How does a small protein hold on to a surface where acidic side chains surround an exposed strand and a few hydrophobic groups? Burying a carboxylate costs it the water around it, so a binder has to balance close contact against charge and hydrogen bonding. The target here is a DUF600 family protein from Novosphingobium, and the binder is a 65-residue minibinder. Every structure and outcome below is computed, and none has been confirmed by experiment.

Target sequence: MGSSDSADRQSNYRRIVDIIDEFVESDGKIFSYCMADDGFVSIAVYSEEGDHILRHDMLDKLSDPVLDAWYAEPKGKRWEYFELIINDADFTFDFTYPGEFDPDEGWSDRETRLLEKNLGRKPVDYGSAEGWVYPE

Starting binder sequence: RKRLPERDRRLIIRLLQKVGEGDYEEAEEIAAQLSESNVKIAIRALRHGVRGNPDNVEFYAPEEQ

Predicted starting complex, target first:
């Protein structure tokens, strides 16, 4: 067994799913995009709400468990980011590692591309008083 | 895991925003207010393409050697 065995690492990702299930009330698909490195984490969580997408502020709840999962991976084998889809009782993680992505694509552009890939081109409700943000 | 104090977090976010705006003079002035450790964290975020006003980012004390 290394510094963390496979079952322990798998439980870290289950914890992330369990937290999202607890705090995101949705009948549609849920998509999360999380990025991490030594000393920081970035978290985005979206749910499909029929004709639109709702962004959920999950930073405070997910920052620790996401970073814990990242540090539990062996050094040199840690992911750059993951895409998580939760659909009813099922979930799927898709991990992207250093060297597997376009280094010239900005963080915001990647998030938009991944959101559209996973939940489609729909207006996004960020909770702003200015209303929904429509795809171009 | 130990999250950075809010003051440090805000400074790192402002640094990233100024880099994203191309205001490198102000970015340098902000970097001078940060510890070497916090500058390294900011550089890692920049390497990952984080710019502007990242509402979705949290910062932590790095894991030590």
């Amino acid at each position: 067994m290394g510094s963390s065995d496979s079952a322990d690492r798998q439980s870290n990702y289950r914890r992330i799913v369990d937290i999202i299930d607890e705090f995101v009330e949705s009948d549609g698909k849920i998509f999360s995009y999380c990025m991490a490195d030594d000393g920081f984490v970035s978290i985005a969580v979206y749910s499909e709400e029929g004709d639109h997408i709702l962004r959920h502020d999950m930073l405070d709840k997910l920052s620790d468990p996401v970073l814990d999962a990242w540090y539990a991976e062996p050094k040199g084998k840690r992911w750059e980011y993951f895409e998580l889809i939760i659909n009813d009782a099922d979930f799927t993680f898709d991990f992207t590692y250093p060297g597997e992505f376009d280094p010239d694509e900005g963080w915001s552009d990647r998030e938009t591309r991944l959101l559209e890939k996973n939940l489609g081109r729909k207006p996004v409700d960020y909770g702003s008083a200015e209303g929904w943000v429509y795809p171009e | 895991r130990k999250r950075l104090p809010e003051r440090d977090r805000r400074l790192i976010i402002r640094l990233l925003q100024k880099v994203g705006e191309g205001d490198y003079e102000e970015a340098e002035e902000i970097a001078a207010q940060l510890s070497e450790s916090n500058v390294k964290i900011a550089i890692r975020a920049l390497r990952h393409g984080v710019r502007g006003n990242p509402d979705n980012v949290e910062f932590y004390a790095p894991e030590e050697q």

The starting design, which serves as the first lead, lays a short strand alongside the target's Val41 and rests its third helix near the target's Phe40. Each substitution is made in the binder, on the current lead.

Compared with the starting design, does the E58P version have improved binding? No, predicted binding declines sharply. The binder's Glu58 sits in the strand, hydrogen-bonding backbone to backbone with the target's Val41 and touching its Leu59 and Ser63. With proline, no reliable bound arrangement emerges. Proline lacks an amide hydrogen and restricts the backbone, so it probably disrupts the strand pairing.

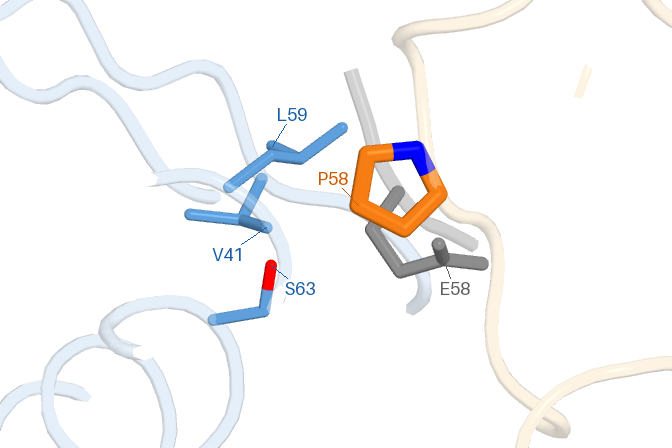
E58P near the target's Val41, Leu59 and Ser63, with the old side chain in gray, the new one in orange and target residues in blue. Throughout, dashed lines are the polar contacts of just the one model drawn; the discussion ignores those that don't recur across predictions.

Would the binder bind better or worse after R44D? Neither, it is predicted to be similar. Arg44, on the third helix, forms a salt bridge with the target's Asp38 and a hydrogen bond to that residue's backbone. Aspartate gives these up and only grazes the target's Phe40. Small contacts gained elsewhere may compensate, or the salt bridge may simply be worth little. The lead keeps its arginine.

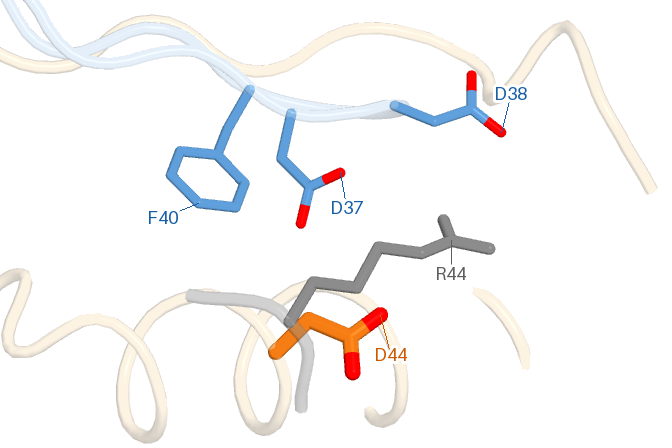
R44D beside the target's Asp37, Asp38 and Phe40.

How does R3Y change binding to the target? It erodes predicted binding. From the binder's opening loop, Arg3 forms salt bridges with the target's Asp60 and Asp64 and a hydrogen bond to the Asp60 backbone. Tyrosine finds no lasting partner. The binder's Arg1 picks up Asp64, but this apparently cannot replace a positive charge placed between the aspartates.

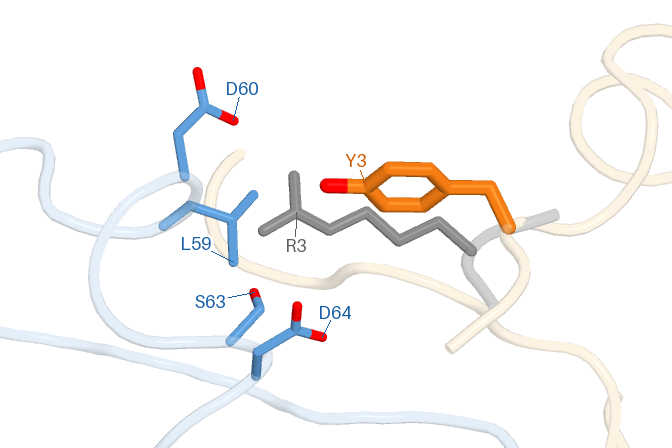
R3Y with the target's Leu59, Asp60, Ser63 and Asp64.

Is R3N an upgrade? No, a predicted downgrade. Asparagine is small and polar, yet it too loses the salt bridges to the target's Asp60 and Asp64 and settles on nothing else. Two very different neutral residues faring alike suggests that arginine's charge and reach are what count here.

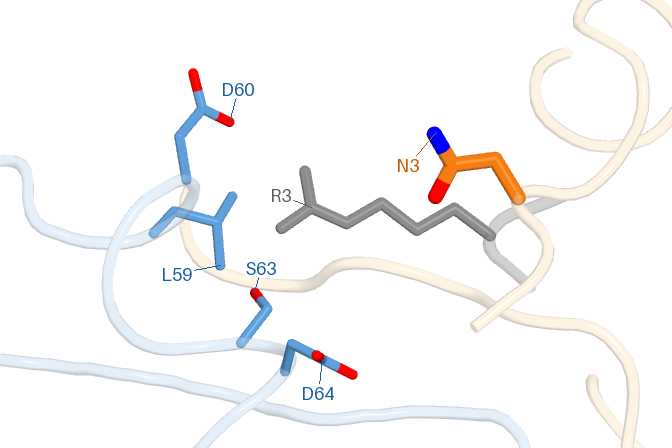
R3N with the target's Leu59, Asp60, Ser63 and Asp64.

Does the E63L version bind better than the current lead? No, computed binding falls steeply. Glu63, in the binder's tail, lies against the target's Tyr71 while its backbone hydrogen-bonds to the target's Asp38. Leucine might seem a natural neighbor for an aromatic ring, but the complex can no longer be placed with confidence. A branched hydrophobic group may suit this polar edge poorly.

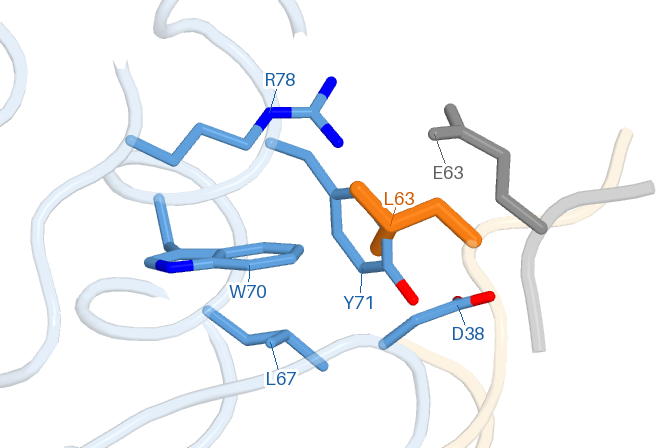
E63L, laid onto the earlier design's pose, near the target's Asp38, Tyr71 and Arg78.

Would binding be better or worse after E63R? Better, by prediction, and this design becomes the current lead. Arginine keeps glutamate's contacts with the target's Asp38 and Tyr71. Elsewhere, the binder's Arg1 settles against the target's Asp64 and Asp68, and its Val50 meets the target's Phe40. A long, positive side chain plausibly suits the acidic surroundings. Removing the negative charge is unlikely to be the whole explanation, since leucine does that too.

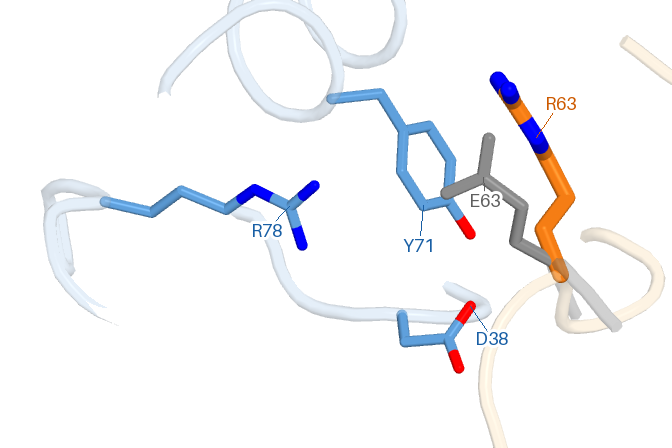
E63R among the target's Asp38, Tyr71 and Arg78.

What does V57I do to binding? It weakens it in the model. Val57, in the binder's strand, only brushes the target's Phe40 and nearby residues. Isoleucine makes firmer contact with Phe40, but the binder's Val50 loses that ring, and hydrogen bonds from its Gly49 and Asp55 to the target's Trp107 and Arg55 disappear. The extra carbon may push the neighboring loop out of place.

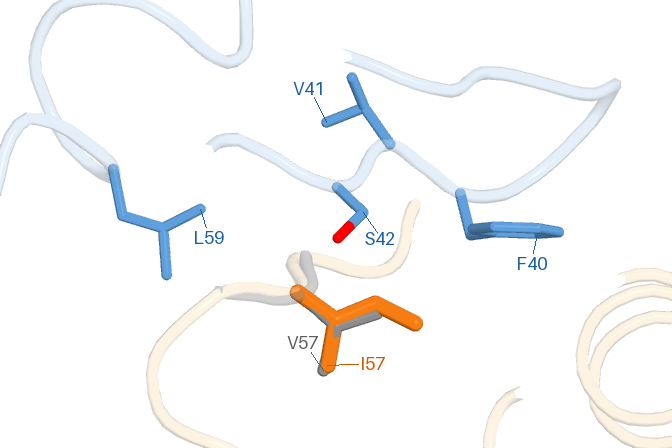
V57I facing the target's Phe40, Val41, Ser42 and Leu59.

Is R44Y an upgrade? No, it is computed to be a large downgrade. The binder's Arg44 rests on the target's Asp38 and hydrogen-bonds to its backbone, whereas tyrosine hardly reaches Asp37 and Asp38. Aspartate gave up these contacts at little cost in the starting design, so the likelier trouble is fitting a rigid, bulky ring here.

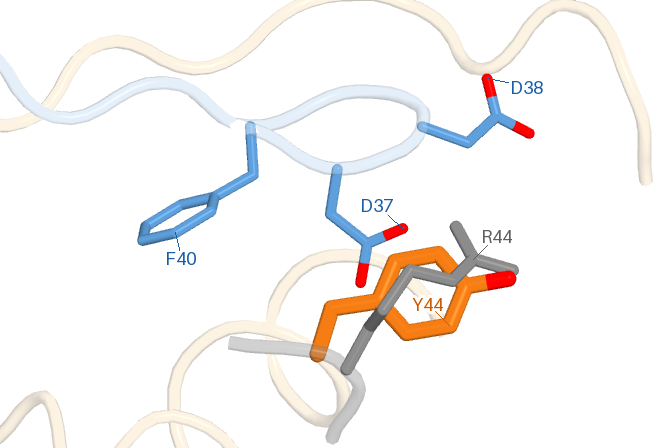
R44Y beside the target's Asp37, Asp38 and Phe40.

Set against the current lead, has the R9E version improved binding? No, predicted binding drops a long way. Arg9, on the first helix, just skims the target's Leu59, and glutamate makes no stable contact. The visible losses lie in the binder's opening loop: Arg1 releases the target's Asp68, and Arg3 loses its hydrogen bond to the Asp60 backbone. Arg9 may help position that loop or supply positive charge near the acidic helix.

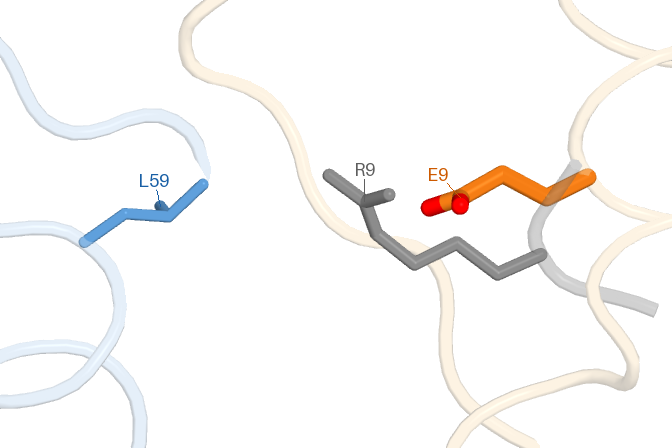
R9E near the target's Leu59.

Would the binder do better or worse after H48A? Better, according to the prediction, so the current lead now carries H48A+E63R. His48, on the third helix, touches the target's Met35, Asp37 and Phe40 and hydrogen-bonds to its Asp37 and Glu80. Alanine keeps only Met35, while the binder's Asn56 regains a hydrogen bond to the target's Arg55 and its Val57 closes on Phe40. A small side chain may let the surrounding surfaces seat more comfortably.

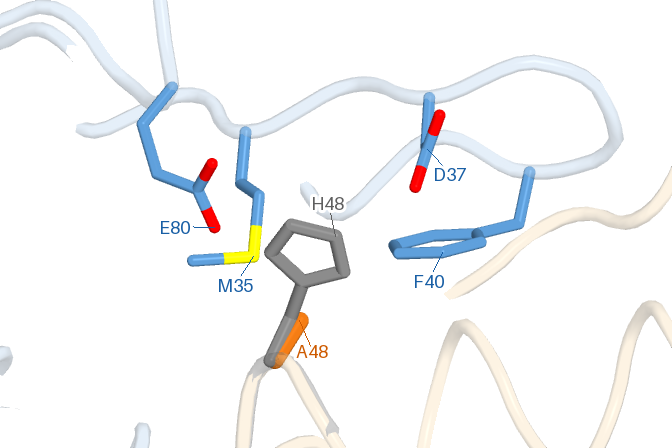
H48A facing the target's Met35, Asp37, Phe40 and Glu80.

How does A48L affect binding? It lowers predicted binding. Where alanine meets only the target's Met35, leucine also reaches its Phe40, Glu80 and Phe101, and the backbone gains a hydrogen bond to its Arg110. The added contacts do not pay off. With histidine also trailing alanine, bulk seems to carry a cost here, perhaps through crowding or by shielding Glu80 from water.

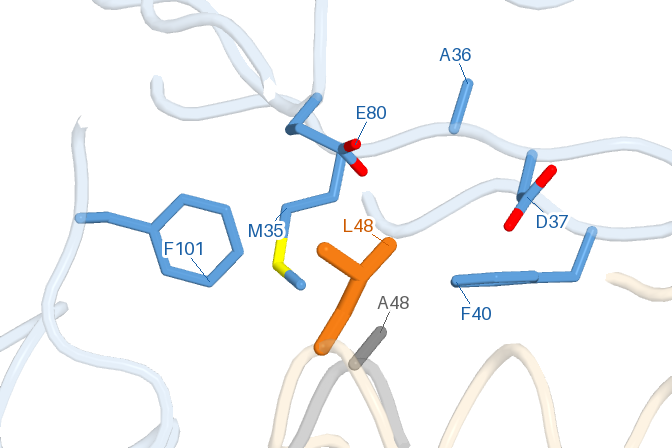
A48L among the target's Met35, Asp37, Phe40, Glu80 and Phe101.

Is R9M an upgrade? No, a severe downgrade in the model. Methionine loses the binder's faint contact at this position with the target's Leu59, and once again the binder's Arg1 and Arg3 loosen their hold on the acidic helix. Because a neutral residue also does badly, repulsion alone cannot explain the glutamate result. Arginine itself appears to contribute, probably indirectly.

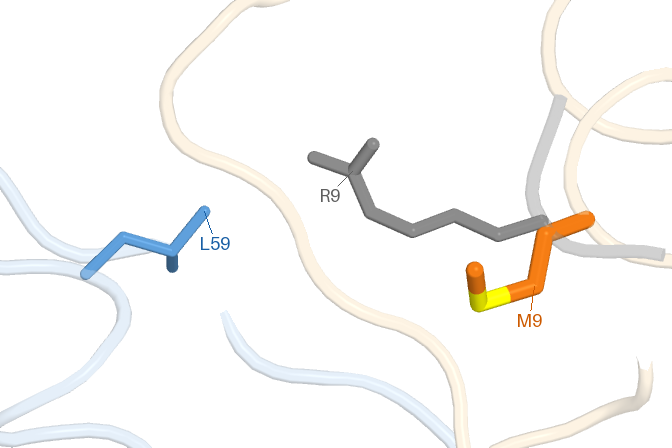
R9M near the target's Leu59.

With Ala48 now in place, does a V57I version improve on the current lead? No, predicted binding declines. The binder's Val57 already contacts the target's Phe40, so isoleucine adds no new partner, and the binder's Val50 again loses the ring. The same loss in both backgrounds suggests that these valines share limited room.

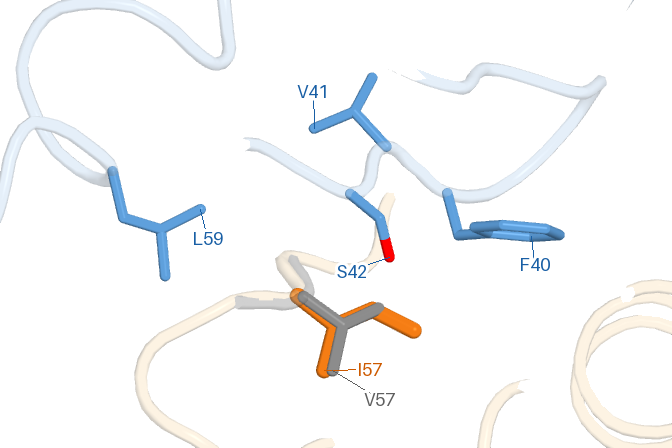
V57I in the Ala48 background, facing the target's Phe40, Val41, Ser42 and Leu59.

Would binding be better or worse after P62L? Worse, the prediction suggests. Pro62, in the binder's tail, lies lightly against the target's Asp38 and Tyr71. Leucine presses more closely on Asp38, a poor chemical match, and the binder's Asp55 loses its backbone hydrogen bond to the target's Arg55. Proline's rigidity may also help hold the tail in shape.

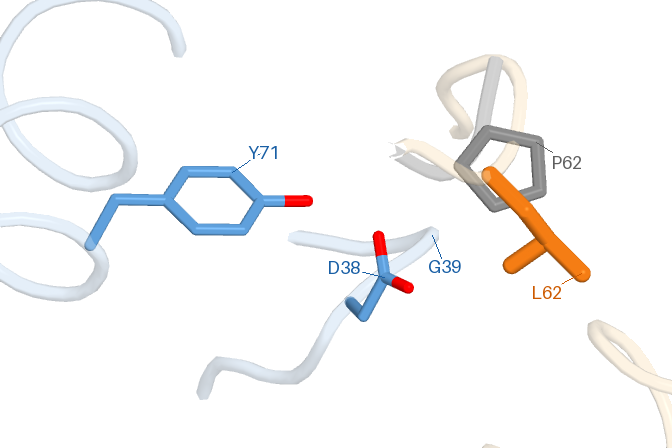
P62L near the target's Asp38, Gly39 and Tyr71.

What is the effect of A61P on binding? It greatly erodes predicted binding. The binder's Ala61 has no persistent target contact, and proline only brushes the target's Tyr71, so direct contacts explain little. Elsewhere, the binder's Arg1 loses its salt bridge to the target's Asp64 and its Val50 leaves Phe40. A second proline just after the strand may force an awkward turn.

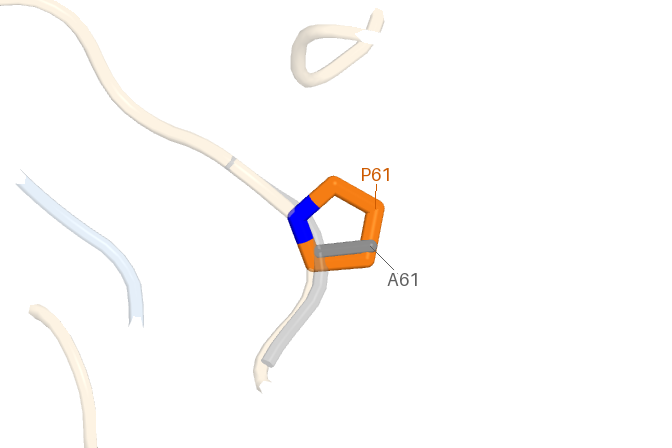
A61P, with no target residue close enough to be drawn.

Is A45Y an upgrade? No, a major predicted downgrade. Ala45, on the third helix, sits against the target's Phe40. Tyrosine still touches that ring, but the binder's Val50 shifts from it to the target's Trp107, and backbone hydrogen bonds from the binder's Asp55 and Asn56 to the target's Arg55 and Ser42 are lost. The large side chain probably wedges a close fit apart.

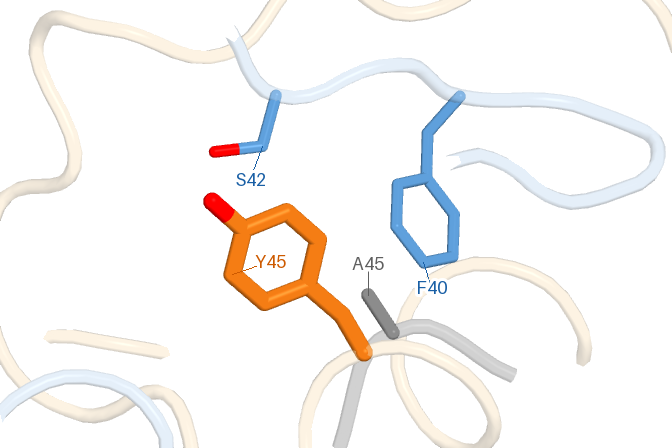
A45Y against the target's Phe40 and Ser42.

Does the E58F version improve binding over the current lead? No, modelled binding is far weaker. Phenylalanine preserves the strand pairing with the target's Val41 and extends glutamate's contact with its Ser63 to Leu59 and Asp60. However, the binder's Tyr60 loses its hydrogen bonds to the backbone of the target's Ser63 and Asp64. The new ring may disturb that tyrosine, and an intact strand is evidently not enough.

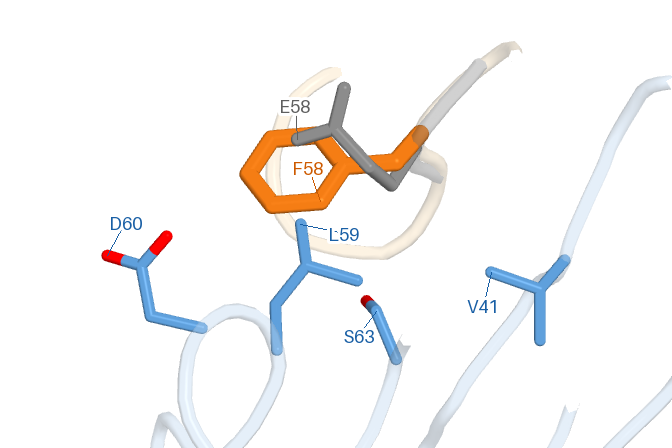
E58F beside the target's Val41, Leu59, Asp60 and Ser63.

Would the binder bind better or worse after N56I? Neither, predicted binding is about level, and the lead keeps asparagine. Asn56, just before the binder's strand, hydrogen-bonds to the target's Ser42, Ile43 and Arg55. Isoleucine retains the backbone pairing with Ile43 and trades the others for contact with the target's Trp107. The hydrophobic gain seems to offset the polar loss.

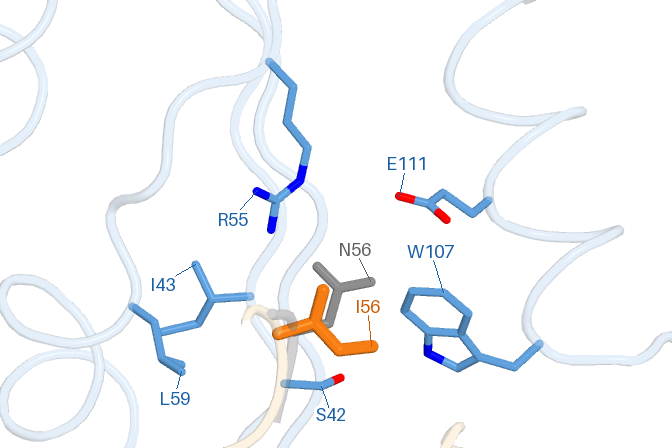
N56I near the target's Ser42, Ile43, Arg55 and Trp107.

The best design overall is H48A+E63R, with a confidently modelled interface and much stronger predicted binding than the start.

Final binder sequence: RKRLPERDRRLIIRLLQKVGEGDYEEAEEIAAQLSESNVKIAIRALRAGVRGNPDNVEFYAPREQ

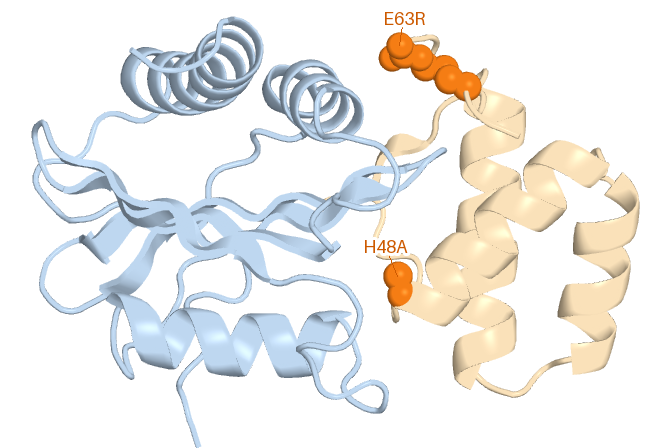
The final complex, with the target in pale blue, the binder in pale orange and the H48A and E63R side chains as orange spheres.

What, then, does this target want from a binder? The predictions favor backbone pairing, with binder positions 56, 58 and 60 meeting the target's Ile43, Val41 and Gly39. The binder's Tyr60 also ties this stretch to the target's Ser63, Asp64 and Leu67. Around the target's Phe40 and Met35, they favor a compact hydrophobic face made of the binder's Ala45, Ala48, Val50, Val57 and Phe59, although Val50, Phe59 and Tyr60 are never varied.

Positive charge is favored toward the target's Asp60, Asp64 and Asp68, supplied by the binder's Arg1 and Arg3 and apparently supported by its Arg9. Arginine is also the preferred choice at binder position 63, against the target's Tyr71. Position 44 tolerates aspartate, and position 56 tolerates isoleucine.

The predictions disfavor proline at binder positions 58 and 61, aromatic rings at 44, 45 and 58, larger side chains at 48 and 57, leucine at 62 and 63, and giving up arginine at 3 or 9. Above all, they favor side chains that leave their neighbors' contacts intact over those that simply touch more of the target.